# Side-chain substitutions in a nanobody against a Lactobacillales acyltransferase

The target was 1-acyl-sn-glycerol-3-phosphate acyltransferase from Lactobacillales, or possibly one domain of it.

Target sequence: MFFSSLRLLVRLLVLLLNGRMTVVGKENLPKDDNYILIAPHRSWIDPVFLVLAASPKQFSFMAKKELFKNPAFRWLITKMNAFPVDRKNPGPSAIKTPVKILKETDLSLVIFPTGTRHSTELKGGAVTIAKMSKKPIIPVVYHGPYTFKDLLKRKPAIVRFGEPFMVERKLEGIKDTTAHYSERIQQAFNDLDAE

Starting nanobody, numbered sequentially along the chain: QVQLVQSGGGLVQAGGSLRLSCAASVRLSDIAEMGWYRQAPGKQRELVADILDDGDTYYADSGKGRFTISRDNAKNTVYLQMNRLKPEDTAVYYCHALEFQYVSQEAWGQGTQVTVSS

This is the structural model for those sequences.
Amino acid sequence: MFFSSLRLLVRLLVLLLNGRMTVVGKENLPKDDNYILIAPHRSWIDPVFLVLAASPKQFSFMAKKELFKNPAFRWLITKMNAFPVDRKNPGPSAIKTPVKILKETDLSLVIFPTGTRHSTELKGGAVTIAKMSKKPIIPVVYHGPYTFKDLLKRKPAIVRFGEPFMVERKLEGIKDTTAHYSERIQQAFNDLDAE
Amino acid sequence: QVQLVQSGGGLVQAGGSLRLSCAASVRLSDIAEMGWYRQAPGKQRELVADILDDGDTYYADSGKGRFTISRDNAKNTVYLQMNRLKPEDTAVYYCHALEFQYVSQEAWGQGTQVTVSS
């Protein structure tokens, strides 16, 4: 598979340029099922390290709709299992497509709900995707190089996987399930950031 | 945001049946989940039943075996058939929907009173 081959190449390059990354909590990743990684997006490098840390699992990504207009980029990101999304005005496919991928393939999903002014809606989208697909959410954080210079300076890279959880249809005493799980995701990020 | 218009409800004797209806202003294929909550006097609003876009249904224990949720895509309407009603089922029933486009914004119907006399 192209994804696995490219990941192996990138892993070797990162090992050469930056060294080994520290991975904490990899045992939290389901071994026999696909899942949803949700992470704060702090740099362009984050997805690279998350995918390397969660090897050998393969992932699908939401990518800006505009990236699919250029034929060369469209070919590459499609080979990397990306699908288009309009981040400004997301339509129903922003939920339906990832649900279909999670239910019909072995691909896991990576969602970055932060870094946009619509982060509340992106977290709600992730919660809805998890509810519809019936797949666990694993919060994850990355600390390390966030620029190419940092990478070459061999700054330490660490990925921390949090405890998996399912989105349930009913929670006792909770009137807004989406808001509840969105807060749970944020708390998990805060806890993982504190080590 | 979708508009939800409820109908049905009213007063019925214990053991009777009622059918609640909730019509949506959009196609049901644009709705990720739709169903009913209820709120009895002095209690919190609780989920009764819902149906997902793939047809998967959920029933709370309070109504399991007695209540049936169904949908009519042609009429953009979801139904809750309530059989063998008990006085404990007395509450205001609210239709609920979550559109795929607006997953952070739950939509609610106006509410309908169901009263089950002993």

All structures and effects described here are predictions from a structural model, and none was verified by measurement.

## Step 1: F100W

Computationally, the binder carrying F100W in CDR3 bound less favorably than the starting design. Neither version settled into a reliable position on the target, so no contact could explain why the larger ring fared worse.

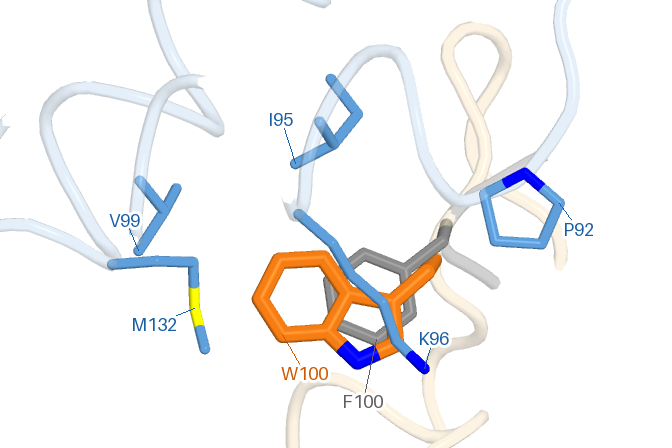
F100W near target P92, I95, K96 and M132, with the old side chain gray, the new one orange and target residues blue, as in all close-ups. These views use one predicted model apiece and draw its polar contacts as dashes; the description keeps to bonds found in a majority of the models.

## Step 2: A32K and L52I

The predicted effect of A32K in CDR1 with L52I in CDR2 was unfavorable for binding. One substitution added a positive charge and the other moved a branch closer to the backbone. The binding mode remained uncertain, and their effects could not be separated.

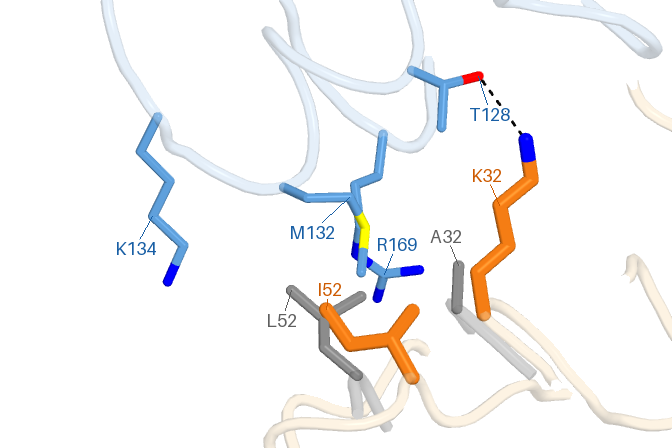
A32K and L52I with target T128, M132, K134 and R169.

## Step 3: E33K

The model suggested that E33K, a charge reversal in CDR1, loosened binding relative to the starting design. Again, there were no trustworthy contacts to compare.

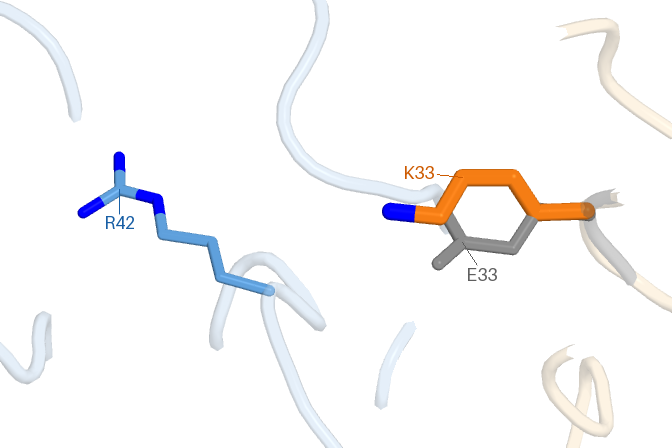
E33K beside target R42, with the old binder laid onto the new pose.

## Step 4: L52D

Following L52D, the complex was predicted to be less stable. A carboxylate is costlier to bury than a leucine side chain, but without a defined binding mode the cause stayed open. The starting design remained the best so far.

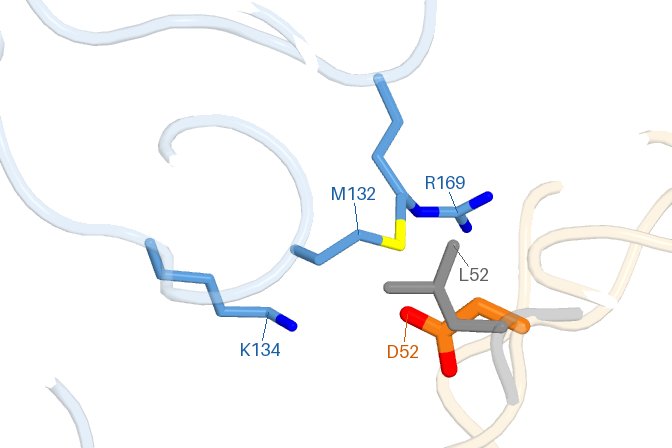
L52D with target M132, K134 and R169.

## Step 5: F100V

After F100V, the binder was expected to bind more tightly. A credible complex emerged, with the valine against target P92, I95, K96 and M132, a largely nonpolar helical patch suited to a hydrocarbon side chain. Why phenylalanine had not supported such a complex was unclear. F100V was carried forward.

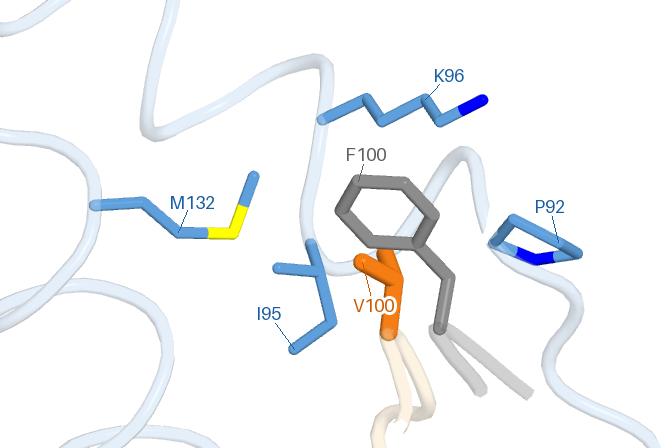
F100V with target P92, I95, K96 and M132.

## Step 6: D30S

In the D30S variant, predicted recognition of the target was poorer than in the best design so far. The CDR1 aspartate had formed a salt bridge with target K96, which serine only grazed. Binder E106 also lost a hydrogen bond to the backbone of target T177. Serine probably offered too little, in charge or nonpolar surface, to compensate.

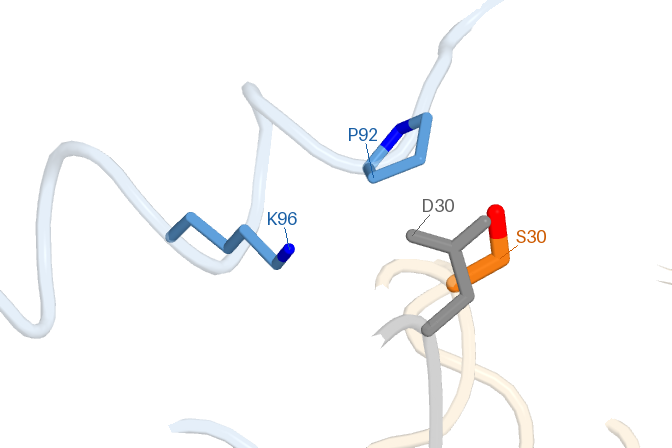
D30S with target P92 and K96.

## Step 7: T57L and Y102H

Computationally, the binder carrying T57L in CDR2 and Y102H in CDR3 bound far less favorably, and its placement became uncertain. Binder T57 had only brushed target R169, whereas Y102 had rested against target M62, P90, A94 and I95 and made a backbone hydrogen bond with G125. The smaller, more polar histidine may have suited that surface poorly, although neither substitution was tested alone.

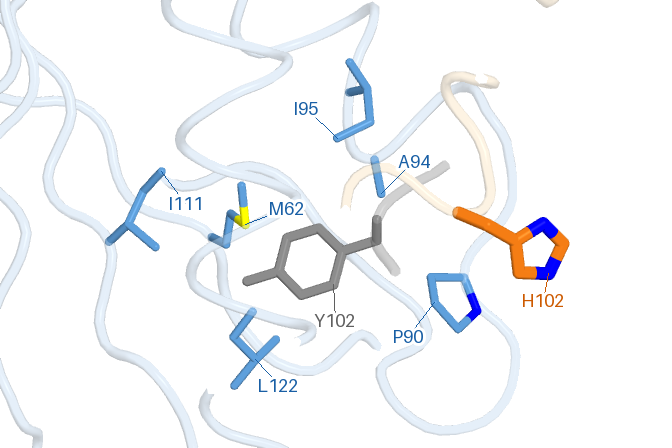
Y102H with target M62, P90, A94 and I95, the variant laid onto the earlier design's pose.

## Step 8: D54N

The computed effect of D54N in CDR2 was strongly unfavorable, leaving no well-defined complex. The aspartate had formed salt bridges with target K103 and K134. Asparagine has nearly the same shape but no charge, which suggested that electrostatic attraction mattered here.

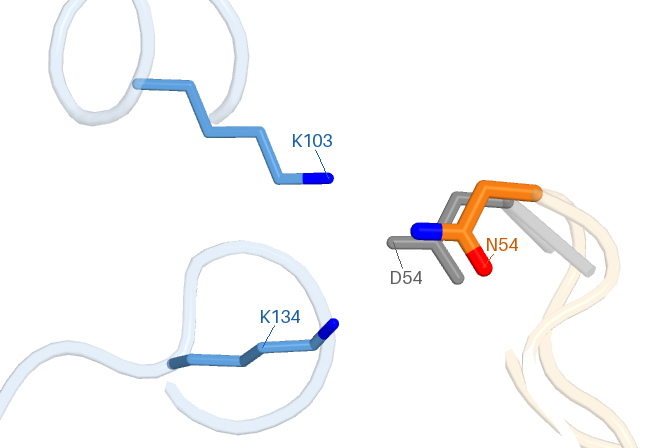
D54N with target K103 and K134, the variant laid onto the earlier design's pose.

## Step 9: L98R and E106I

The modeled complex suggested that L98R and E106I, both in CDR3, greatly tightened binding. The leucine had lain against target T128 and K131; arginine instead formed a salt bridge with target D176 and a hydrogen bond to T178. The glutamate had hydrogen-bonded to target T177 and T178, but held its charge close to D176. Isoleucine gave up those bonds and simply packed against D176.

Together, the substitutions replaced a repulsion with an attraction, a plausible source of the gain, though neither could be credited alone. The binder also shifted: its D30 met target P92 and its V103 met I95 and G124, while its V100 left K96 and its Y102 left M62 and P90. Both substitutions were kept.

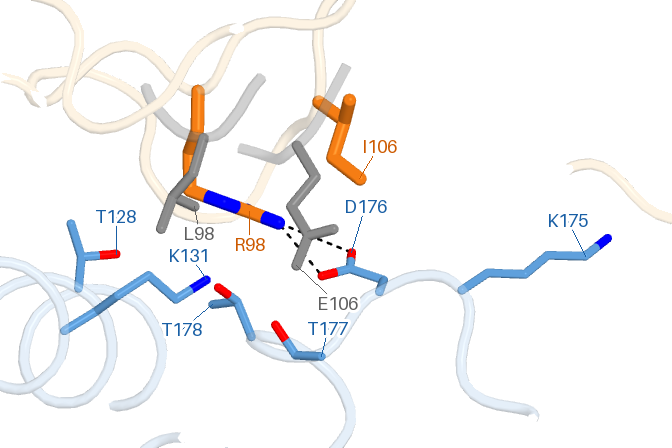
L98R and E106I with target T128, K131, D176, T177 and T178.

## Step 10: E33P and D53N

Following E33P and D53N, the complex was predicted to be much less stable than with the best design so far, and its geometry became unreliable. Binder E33 had formed a salt bridge with target K131, and D53 in CDR2 had touched target M132. Removing two negative charges near a lysine-rich surface could explain the loss, as could backbone strain from proline.

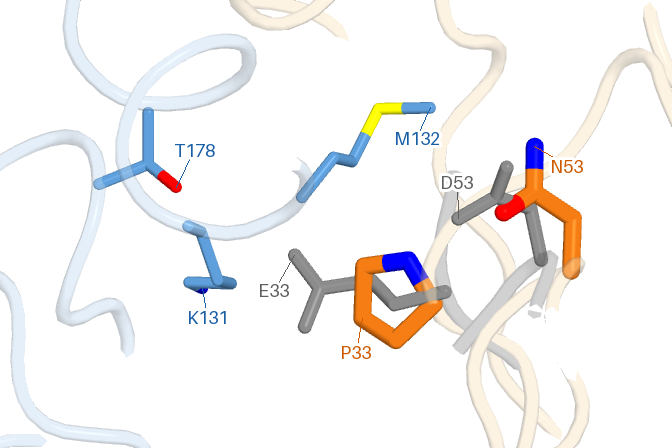
E33P and D53N with target K131, M132 and T178, the variant laid onto the earlier design's pose.

## Step 11: D56E

After D56E in CDR2, the binder was expected to bind far more loosely, with no dependable orientation. The aspartate had made salt bridges with target K134 and R169, plus a backbone hydrogen bond to R169. Glutamate kept the charge but added a methylene group, so this site appeared to need the right reach as well.

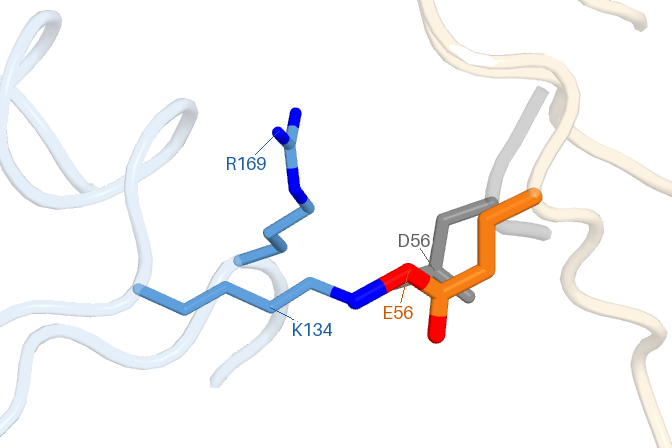
D56E with target K134 and R169.

## Step 12: D30I and V100F

In the variant with D30I and V100F, predicted recognition was better. Isoleucine gave up the salt bridge with target K96 and barely reached P92. The restored phenylalanine kept the valine's contacts with target P92 and I95 and exchanged M132 for K96.

In the binder's framework, Y37 gained contact with target K175 and E46 a salt bridge with K170, although R45 came near the like charge of K175. Binder A32 and D53 left target M132, and D54 lost its bridge to K134.

The gain could not be assigned to either substitution, but the aspartate at position 30 was evidently dispensable here. The worth of phenylalanine, present in the poorly defined starting complex, seemed to depend on its surroundings. Both substitutions were carried forward.

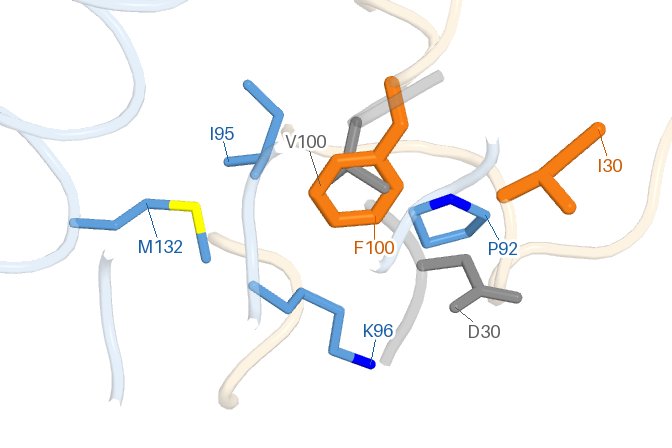
D30I and V100F with target P92, I95, K96 and M132.

## Step 13: L52R and Y58R

Computationally, the binder carrying L52R and Y58R in CDR2 bound far less favorably than the best design so far and had no clear placement. The leucine had nestled against target K131, M132 and R169, and the tyrosine against R169 and K170. Two arginines probably met repulsion among these basic residues, though their separate contributions were unknown.

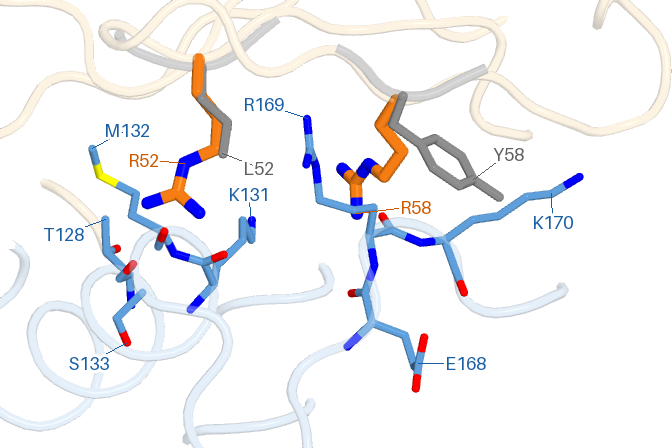
L52R and Y58R with target K131, M132, R169 and K170, the variant laid onto the earlier design's pose.

## Step 14: D50P and L52I

The predicted effect of D50P with L52I, both in CDR2, was strongly unfavorable. Proline made no lasting contact where aspartate had paired with target R169, and isoleucine kept M132 but lost K131 and R169. Binder D56 also lost its backbone hydrogen bond to target R169.

Binder D61 replaced E46 as the partner of target K170, and binder F100 gained contact with M132, but these did not compensate. The weakened hold on R169 was a likely cause, to which either substitution could have contributed.

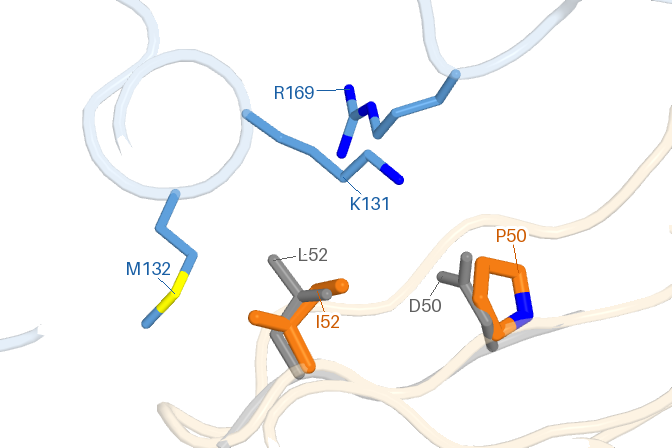
D50P and L52I with target K131, M132 and R169.

## Step 15: D56F

The model suggested that D56F greatly loosened binding, leaving no convincing complex. A bulky, neutral ring could not reproduce the salt bridges with target K134 and R169. Taken with D56E, this pointed to a need for both negative charge and a short side chain.

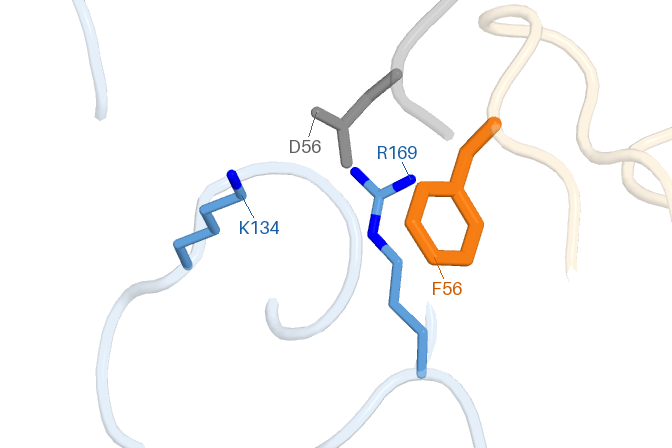
D56F with target K134 and R169.

## Step 16: I106V

Following I106V, the complex was predicted to be about equally stable. By now the isoleucine only skimmed target K175 and D176, and valine still brushed D176, so the missing carbon apparently mattered little. Isoleucine was retained.

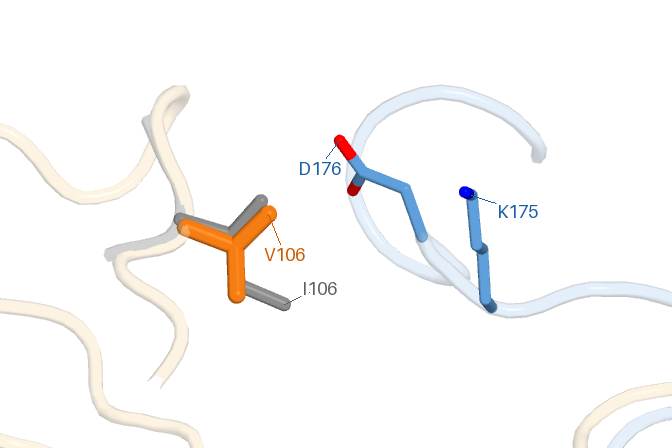
I106V with target K175 and D176.

## Step 17: F100T

After F100T, the binder was expected to bind far more loosely. Threonine still touched target P92 and I95 but lost K96. Since the similarly sized valine had served in earlier designs, placing a hydroxyl on this nonpolar patch may have mattered as well as the lost bulk.

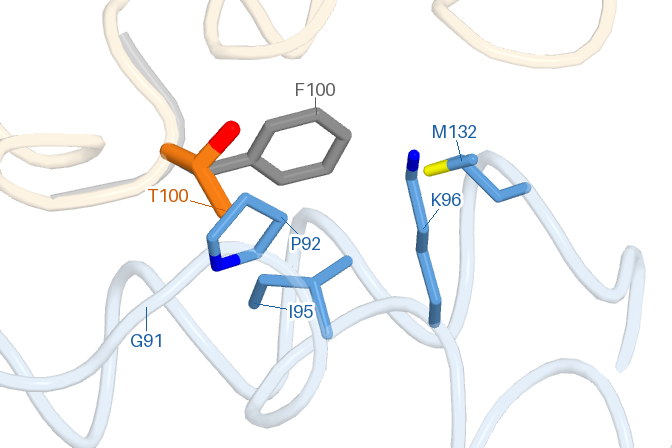
F100T with target G91, P92, I95, K96 and M132.

## What the predictions favored

The best design overall came from step 12 and differed from the start by D30I, L98R and E106I. It was predicted to bind far better, through a confidently modeled interface.

Final nanobody: QVQLVQSGGGLVQAGGSLRLSCAASVRLSIIAEMGWYRQAPGKQRELVADILDDGDTYYADSGKGRFTISRDNAKNTVYLQMNRLKPEDTAVYYCHAREFQYVSQIAWGQGTQVTVSS

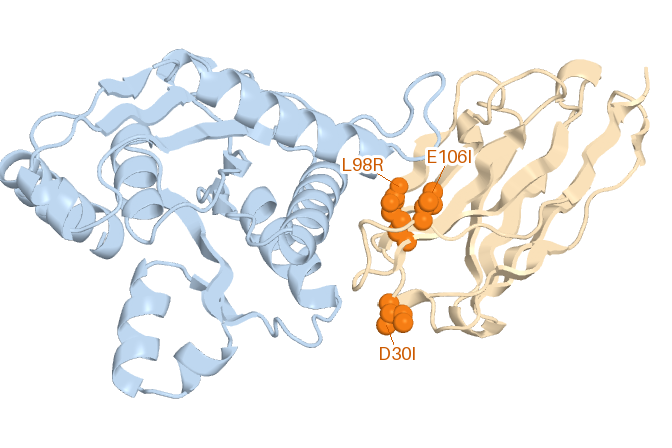
The whole final complex, with the target pale blue, the binder pale orange and side chains that differ from the start as orange spheres.

The predictions favored acidic binder residues facing the target's basic ones: E33 with K131, E46 with K170, D50 with R169, D53 with K96, and D56 with K134 and R169. Binder L52 and Y58 supplied uncharged packing along the same surface, supported by framework L47 and A60, while binder Y37 and W108 lay against target K175.

Near target D176, the preferred combination was arginine at binder position 98 and a nonpolar residue at 106, where isoleucine and valine were comparable. Target P92 and I95 suited a hydrophobic residue at binder position 100: valine or phenylalanine, depending on context. Further along CDR3, binder Q101 hydrogen-bonded to target N89, and V103 and S104 to target E121, although these positions were never varied.

The predictions argued against adding positive charge opposite the basic surface, neutralizing D54, lengthening or neutralizing D56, and placing threonine at position 100. Every variant that replaced L52 or introduced a proline also fared worse, although most of these carried a second substitution.